The target is a DUF6455 domain-containing protein, of which the sequence here may cover a single domain. The site of interest is a surface of helices and loops that mixes nonpolar and charged side chains.

Target sequence: MLDTRPNQPLGDEKEHYWLVQRMAQANGTDLVAAVDAGLLTQADWAGMVQRCRGCQWAEGCQRWLDRPVDALRETPEACVNHAWFAELQDWLRE

The binder is a nanobody (VHH), which starts as: EVQLVESGGGLVQPGGSLTLSCAASGFTISTYHLAWYRQAPGKKRELVAYIQTGGSTYYMKSVKGRFTISRDNAKNSVYLQMNSLRAEDTAVYYCAAREDGMPYFYWGQGTLVTVSS

Predicted structure:
Amino acid sequence: MLDTRPNQPLGDEKEHYWLVQRMAQANGTDLVAAVDAGLLTQADWAGMVQRCRGCQWAEGCQRWLDRPVDALRETPEACVNHAWFAELQDWLRE
Amino acid sequence: EVQLVESGGGLVQPGGSLTLSCAASGFTISTYHLAWYRQAPGKKRELVAYIQTGGSTYYMKSVKGRFTISRDNAKNSVYLQMNSLRAEDTAVYYCAAREDGMPYFYWGQGTLVTVSS
């Protein structure tokens, strides 16, 4: 369930852990490769989940992710981890 | 004020070597991941080499085995040793620093490396 309250406690950790992974799948970011290569540290990953837990757009994110799309999509500007996904994609590019 | 200042670029023949240096000021690099990026004319900036706060390294495939990134926290500096240089290595090289847990890099102004006969 999306937490839409400003200045509220962070959203559920398991829910947002999954949302970050779903967003990575949708935009083609290989989180496993980034972690395996050492580019994305445990602190970086924890920070991405924590930011997602504070997101004011989680209901919109869920709806965006639920769309039945058969192609990779650009990370929505409204995603609080937009910068992270943009940087990760650049980090992994050959 | 946070600054990264690159040096060591220049003209070199194929097969040659260069060492790039980057001095940081306004912050202590010990809690930062450090990177070298490069940008050739008309191309997107690309990650060349990356060194974590703990010293673990990553290299783009085309430079692995030829380039070595290193950090010297006592001198607040990061280096790129470039060996066996090729024409495709010609680019402006940028030093970059990213605080652990944050996605954004601080960027230097760049130093030009030209590999030509």

Numbering runs sequentially along each chain and follows no antibody scheme. At the outset, the binder's CDR2 lies against target A37, G38 and L39, while its CDR3 reaches target T41, D44 and the helical residues A83, W84, E87 and W91. Every structure below, and every gain, loss or lack of change, is estimated by computation rather than measured.

The first candidate, M102Y, brings no appreciable predicted change. Methionine and tyrosine alike only graze target D44 and W84 from this CDR3 position, so the ring apparently adds little. The starting design remains the running best.

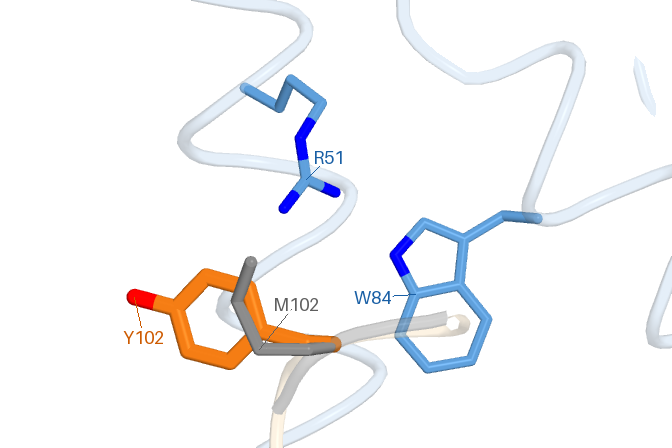
M102Y is shown near target R51 and W84, with the old side chain gray, the new one orange and target residues blue. Here and below, any dashes link polar atoms that lie close in one sampled model; a bond that most other predictions lack is treated as absent in the text.

Y50H/F105I gives a predicted loss. In the running best, Y50 of CDR2 rests on target L39 and F105 of CDR3 on target W91. The candidate cannot be placed reliably on the target. Weaker nonpolar packing is a plausible cause, but neither mutation can be singled out.

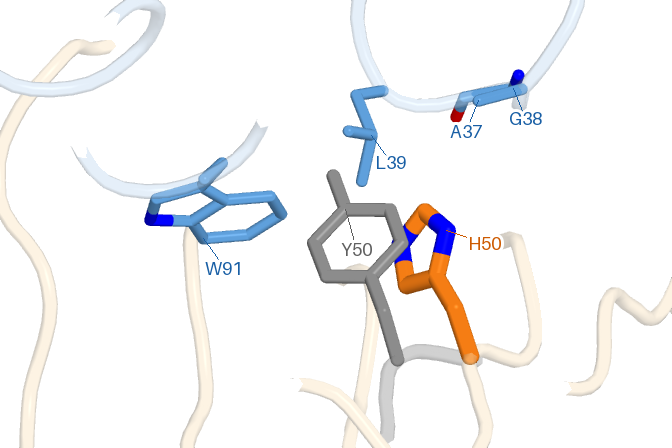
Y50H is shown with target A37, G38, L39 and W91.

Q52N/Y58H/M102Y yields a predicted gain and becomes the running best. In CDR2, the shorter N52 keeps the hydrogen bond to the backbone of target G38, while H58 retains the tyrosine's contact with target A37 and adds L39. Binder residue 102 stays peripheral. Since M102Y alone is neutral, the CDR2 pair probably supplies the benefit, in unknown shares.

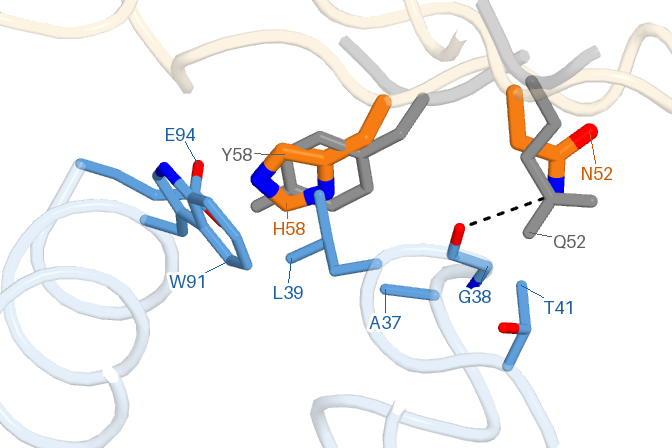
Y58H and Q52N appear with target A37, G38, L39, T41, W91 and E94.

With N52D/F105Y, the predicted loss is large, and no dependable binding mode emerges. Aspartate lacks the amide hydrogens that binder N52 may donate to the backbone of target G38, and it brings negative charge to an acidic site. Tyrosine adds a hydroxyl where binder F105 meets target W91. Either could be responsible.

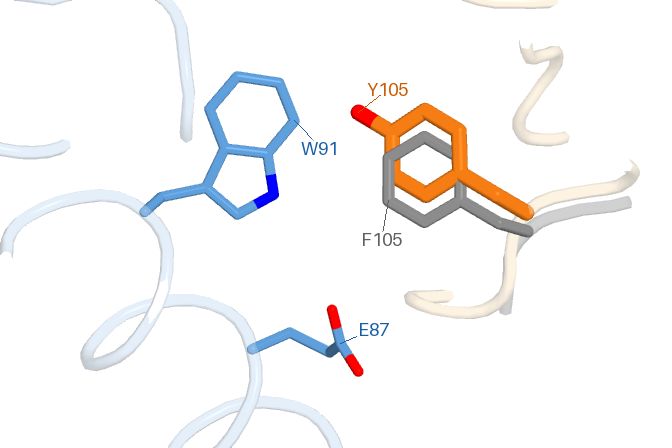
F105Y is drawn beside target E87 and W91.

H58R produces a predicted loss. The arginine still lies against target L39 but gives up A37. A compact ring seems to span these two nonpolar residues better than a long, charged chain.

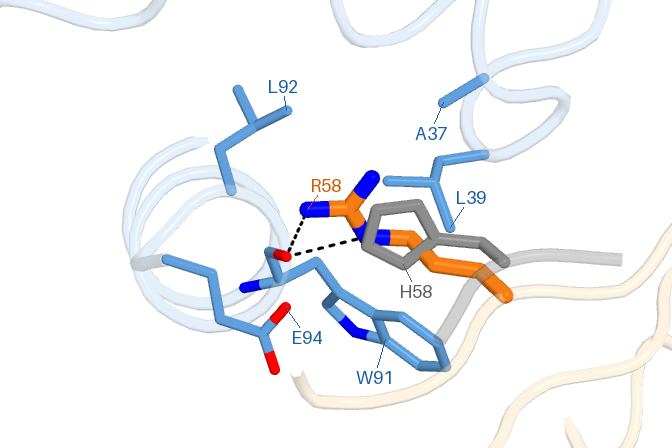
H58R is shown among target A37, L39, W91, L92 and E94.

A large predicted loss follows from H33N/H58K/Y102S, which has no well-defined position on the target. Beforehand, H33 of CDR1 only brushes target T41 and D44, binder Y102 is similarly marginal, and binder H58 covers target A37 and L39. Lysine may share arginine's drawback at position 58, but all three rings are removed together.

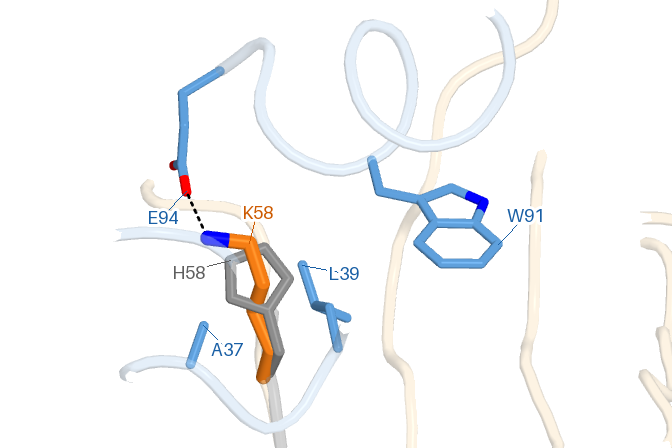
H58K appears with target A37, L39, W91 and E94.

T57Y/H58L registers a predicted loss. Residue 57 in CDR2 hardly reaches target A37 as either threonine or tyrosine. Binder L58, like the arginine, keeps target L39 and loses A37, suggesting that hydrophobicity alone cannot replace the histidine.

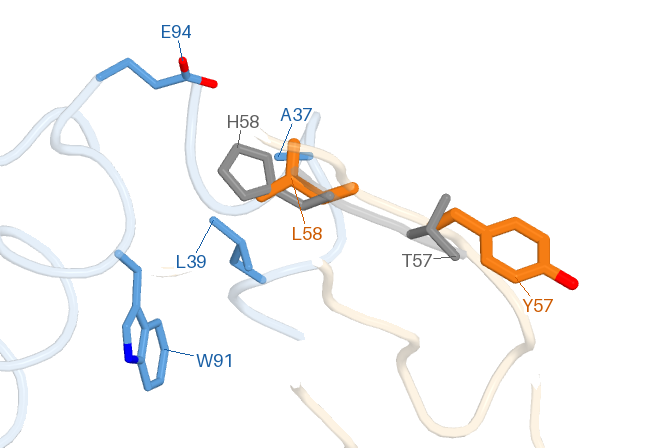
H58L and T57Y are drawn with target A37, L39, W91 and E94.

F105L is predicted to be neutral and is not carried forward. The binder trades its phenylalanine's packing against target W91 for a glancing contact with E87, so this aromatic pairing appears dispensable.

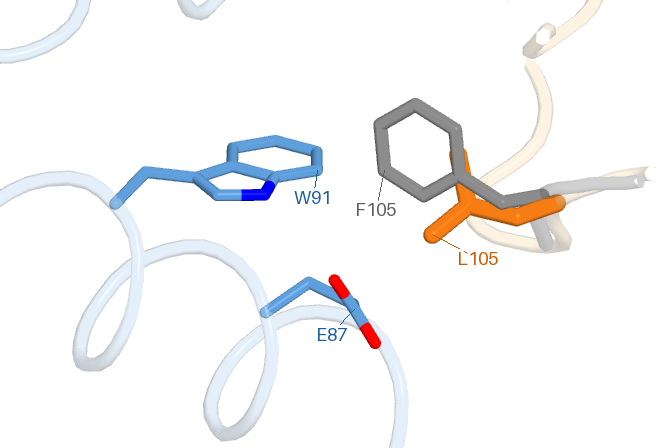
F105L is shown beside target E87 and W91.

Y102P causes a large predicted loss and leaves the binder's placement uncertain. The tyrosine's faint contacts with target D44 and W84 do not explain this. Proline restricts the backbone and removes its amide hydrogen, which may distort CDR3 right beside the hydrogen bond from binder G101 to target D44.

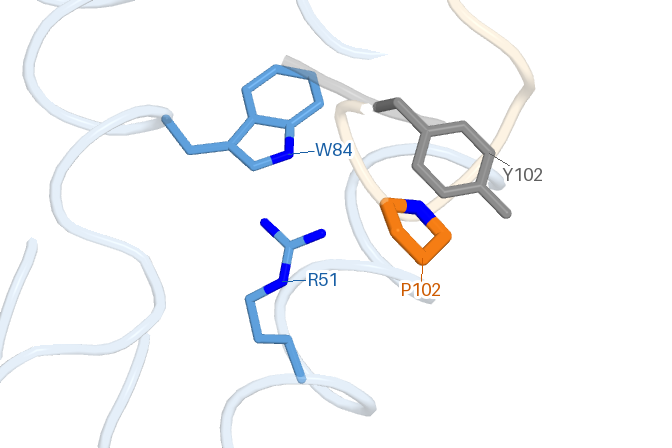
Y102P appears near target R51 and W84.

For Y59T/G101A/Y102F, the result is a predicted loss. Residue 59 in CDR2 gives up a slight contact with target E94. In CDR3, A101 preserves the backbone hydrogen bond to target D44, and F102 remains peripheral. The added methyl at 101 might strain the loop, but the contacts show no clear cause.

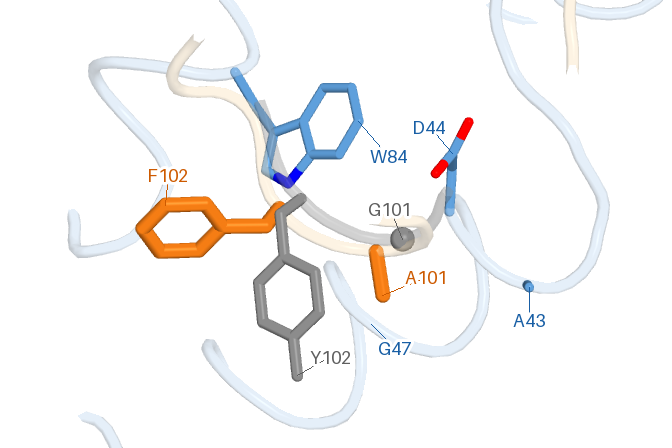
G101A and Y102F are shown with target A43, D44, G47 and W84.

Y50F/Y104F delivers a large predicted gain and becomes the running best. Each mutation removes a hydroxyl. Binder F50 now lies against target W91 as well as L39, a nonpolar setting suited to a plain phenyl ring. In CDR3, residue 104 leaves target A83 and only skims R51.

The surrounding interface also shifts. Binder H33 gains packing against target T41 and a hydrogen bond to D44, binder P103 exchanges target A83 for R51, and binder R98 loses a hydrogen bond to the backbone of target L39. The gain may reflect this broader reseating and cannot be assigned to either mutation alone.

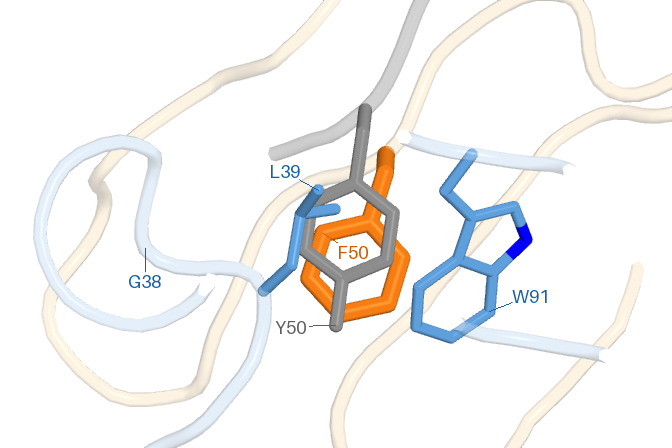
Y50F is drawn with target G38, L39 and W91.

P103Y adds a predicted gain and joins the running best. Where the CDR3 proline touches target R51 and W84, tyrosine lies along target A83, W84 and E87 and hydrogen bonds to the A83 backbone. Binder R98 also picks up contact with target W84. A broad ring with a polar tip seems well matched to this helical face.

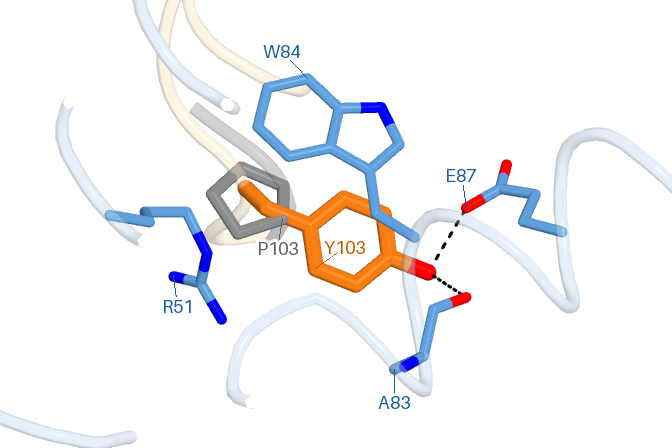
P103Y is shown with target R51, A83, W84 and E87.

R98H incurs a large predicted loss, with no credible arrangement of the complex. The CDR3 arginine forms a salt bridge with target D44 and leans on W84. Histidine, shorter and mostly uncharged, probably cannot fill both roles.

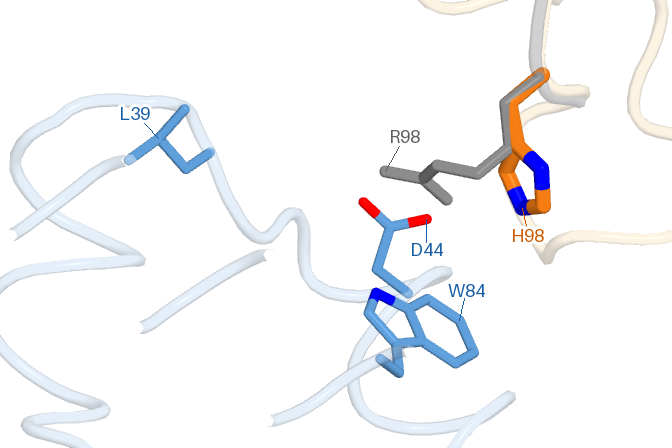
R98H is overlaid on the earlier design's pose, with target L39, D44 and W84.

N52S/R98Y/Y102F also shows a large predicted loss and cannot be positioned with confidence. Tyrosine at binder position 98 offers no charge to pair with target D44, which fits the preceding result. Serine at binder position 52 may additionally fall short of the target G38 backbone, while binder residue 102 has little contact to lose.

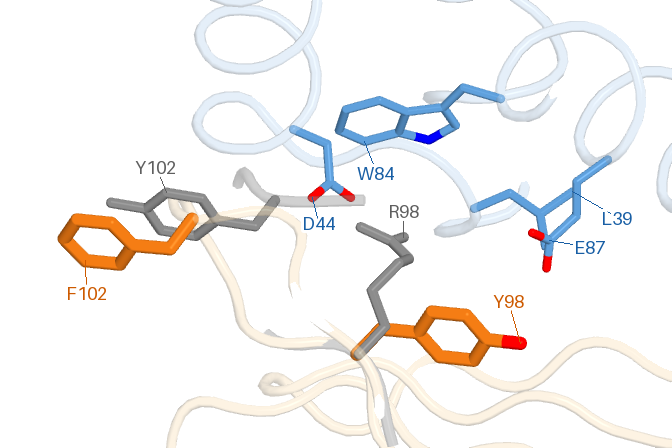
R98Y and Y102F are overlaid on the earlier design's pose, with target L39, D44, W84 and E87.

F50H/E99S/G101S leads to a large predicted loss, and its binding geometry is unresolved. A polar ring replaces the phenyl against target L39 and W91. In CDR3, serines replace E99, which scarcely meets target D44, and G101, whose backbone bonds to it. Both histidine at 50 and a side chain at 101 appear in earlier losses, though never in isolation.

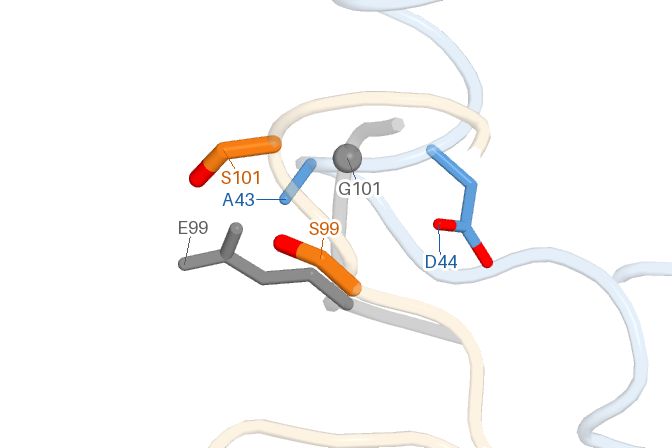
G101S and E99S are overlaid on the earlier design's pose, with target A43 and D44.

The predicted effect of D100S/Y102R/Y103N is a large loss. Serine at 100 in CDR3 removes a negative charge near target D44 but forfeits the hydrogen bond to T41. Binder R102 just grazes target W84. Binder N103 keeps target W84 while losing E87 and both the packing and hydrogen bond at A83. These losses apparently outweigh the charge relief and new packing between binder H33 and target D44.

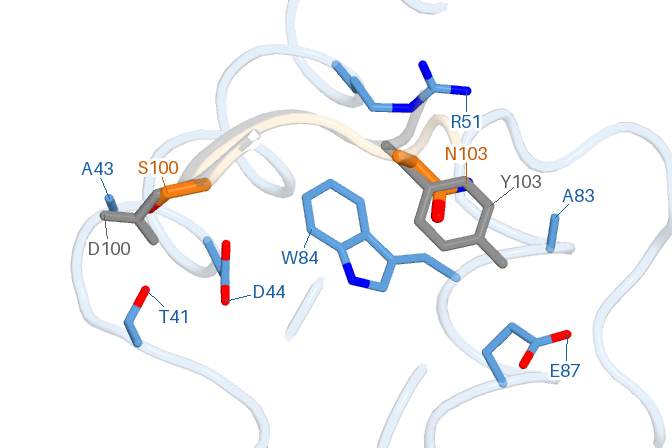
Y103N and D100S appear with target T41, A43, D44, R51, A83, W84 and E87.

T57L leaves the prediction essentially unchanged and is not retained. Either side chain makes only slight contact with target A37, as suits a position at the rim. Framework E46 of the binder comes near the like-charged target E94 with no evident net cost.

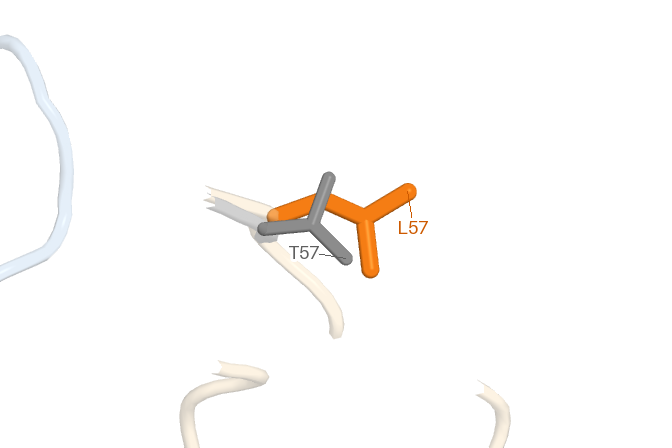
T57L is shown with no target residue near enough to draw.

F50Y/D100N/Y103P comes out as a predicted loss. Binder Y50 still meets target L39 and W91, and binder N100 keeps the hydrogen bond to target T41 without the like charge beside D44. Proline at binder position 103 returns to target R51 and W84, surrendering A83 and E87. That reversal of an isolated gain is the likeliest cause, although the other mutations may contribute.

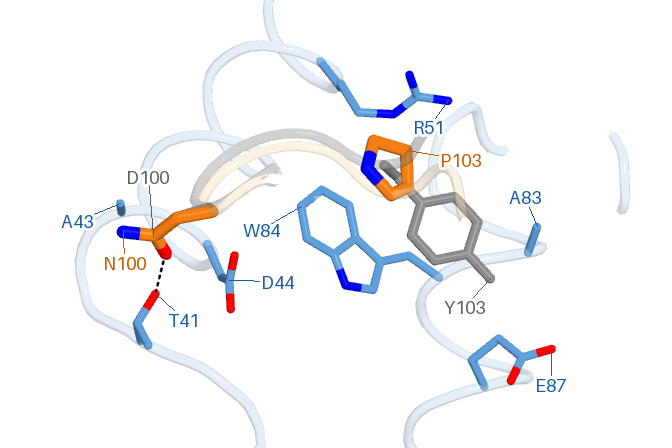
Y103P and D100N are drawn with target T41, A43, D44, R51, A83, W84 and E87.

The best design overall carries Y50F/Q52N/Y58H/M102Y/P103Y/Y104F. It shows a large predicted gain over the start, and its interface is modelled with confidence.

Final sequence: EVQLVESGGGLVQPGGSLTLSCAASGFTISTYHLAWYRQAPGKKRELVAFINTGGSTHYMKSVKGRFTISRDNAKNSVYLQMNSLRAEDTAVYYCAAREDGYYFFYWGQGTLVTVSS

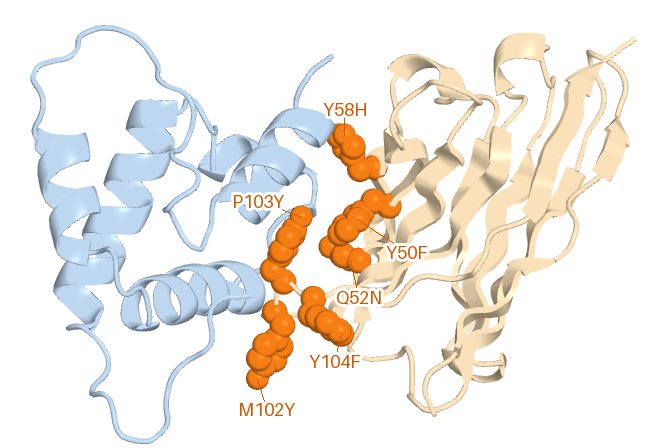
The final complex shows the target in pale blue and the binder in pale orange, with side chains that differ from the start as orange spheres.

Against this target, the predictions favor a binder that engages three patches. At the nonpolar patch of target L39 and W91, they favor phenylalanine at binder position 50, introduced together with F104, and histidine at 58. In the final model H58 rests on both target residues, rather than on A37, and hydrogen bonds to the W91 backbone. Nearby, binder N52 bonds to the backbone of target G38.

Around target D44, they favor a long, positive side chain and hydrogen bonding partners. Binder R98 supplies the salt bridge, supported by H33 and the G101 backbone, while binder D100 bonds to target T41. Along target A83, W84 and E87, the preference is for a large ring that can also hydrogen bond, as binder Y103 does. The framework completes the interface, with Y37 bonding to target E87, L47 against target D90 and W91, and K61 against target E94.

The predictions tolerate leucine at binder positions 57 and 105, and either methionine or tyrosine at 102. They disfavor replacing R98, arginine at 58, and proline at 102 or in place of Y103. With less certainty, because the mutations come in groups, they also argue against histidine at 50, aspartate or serine at 52, lysine or leucine at 58, asparagine at 103, and replacing G101.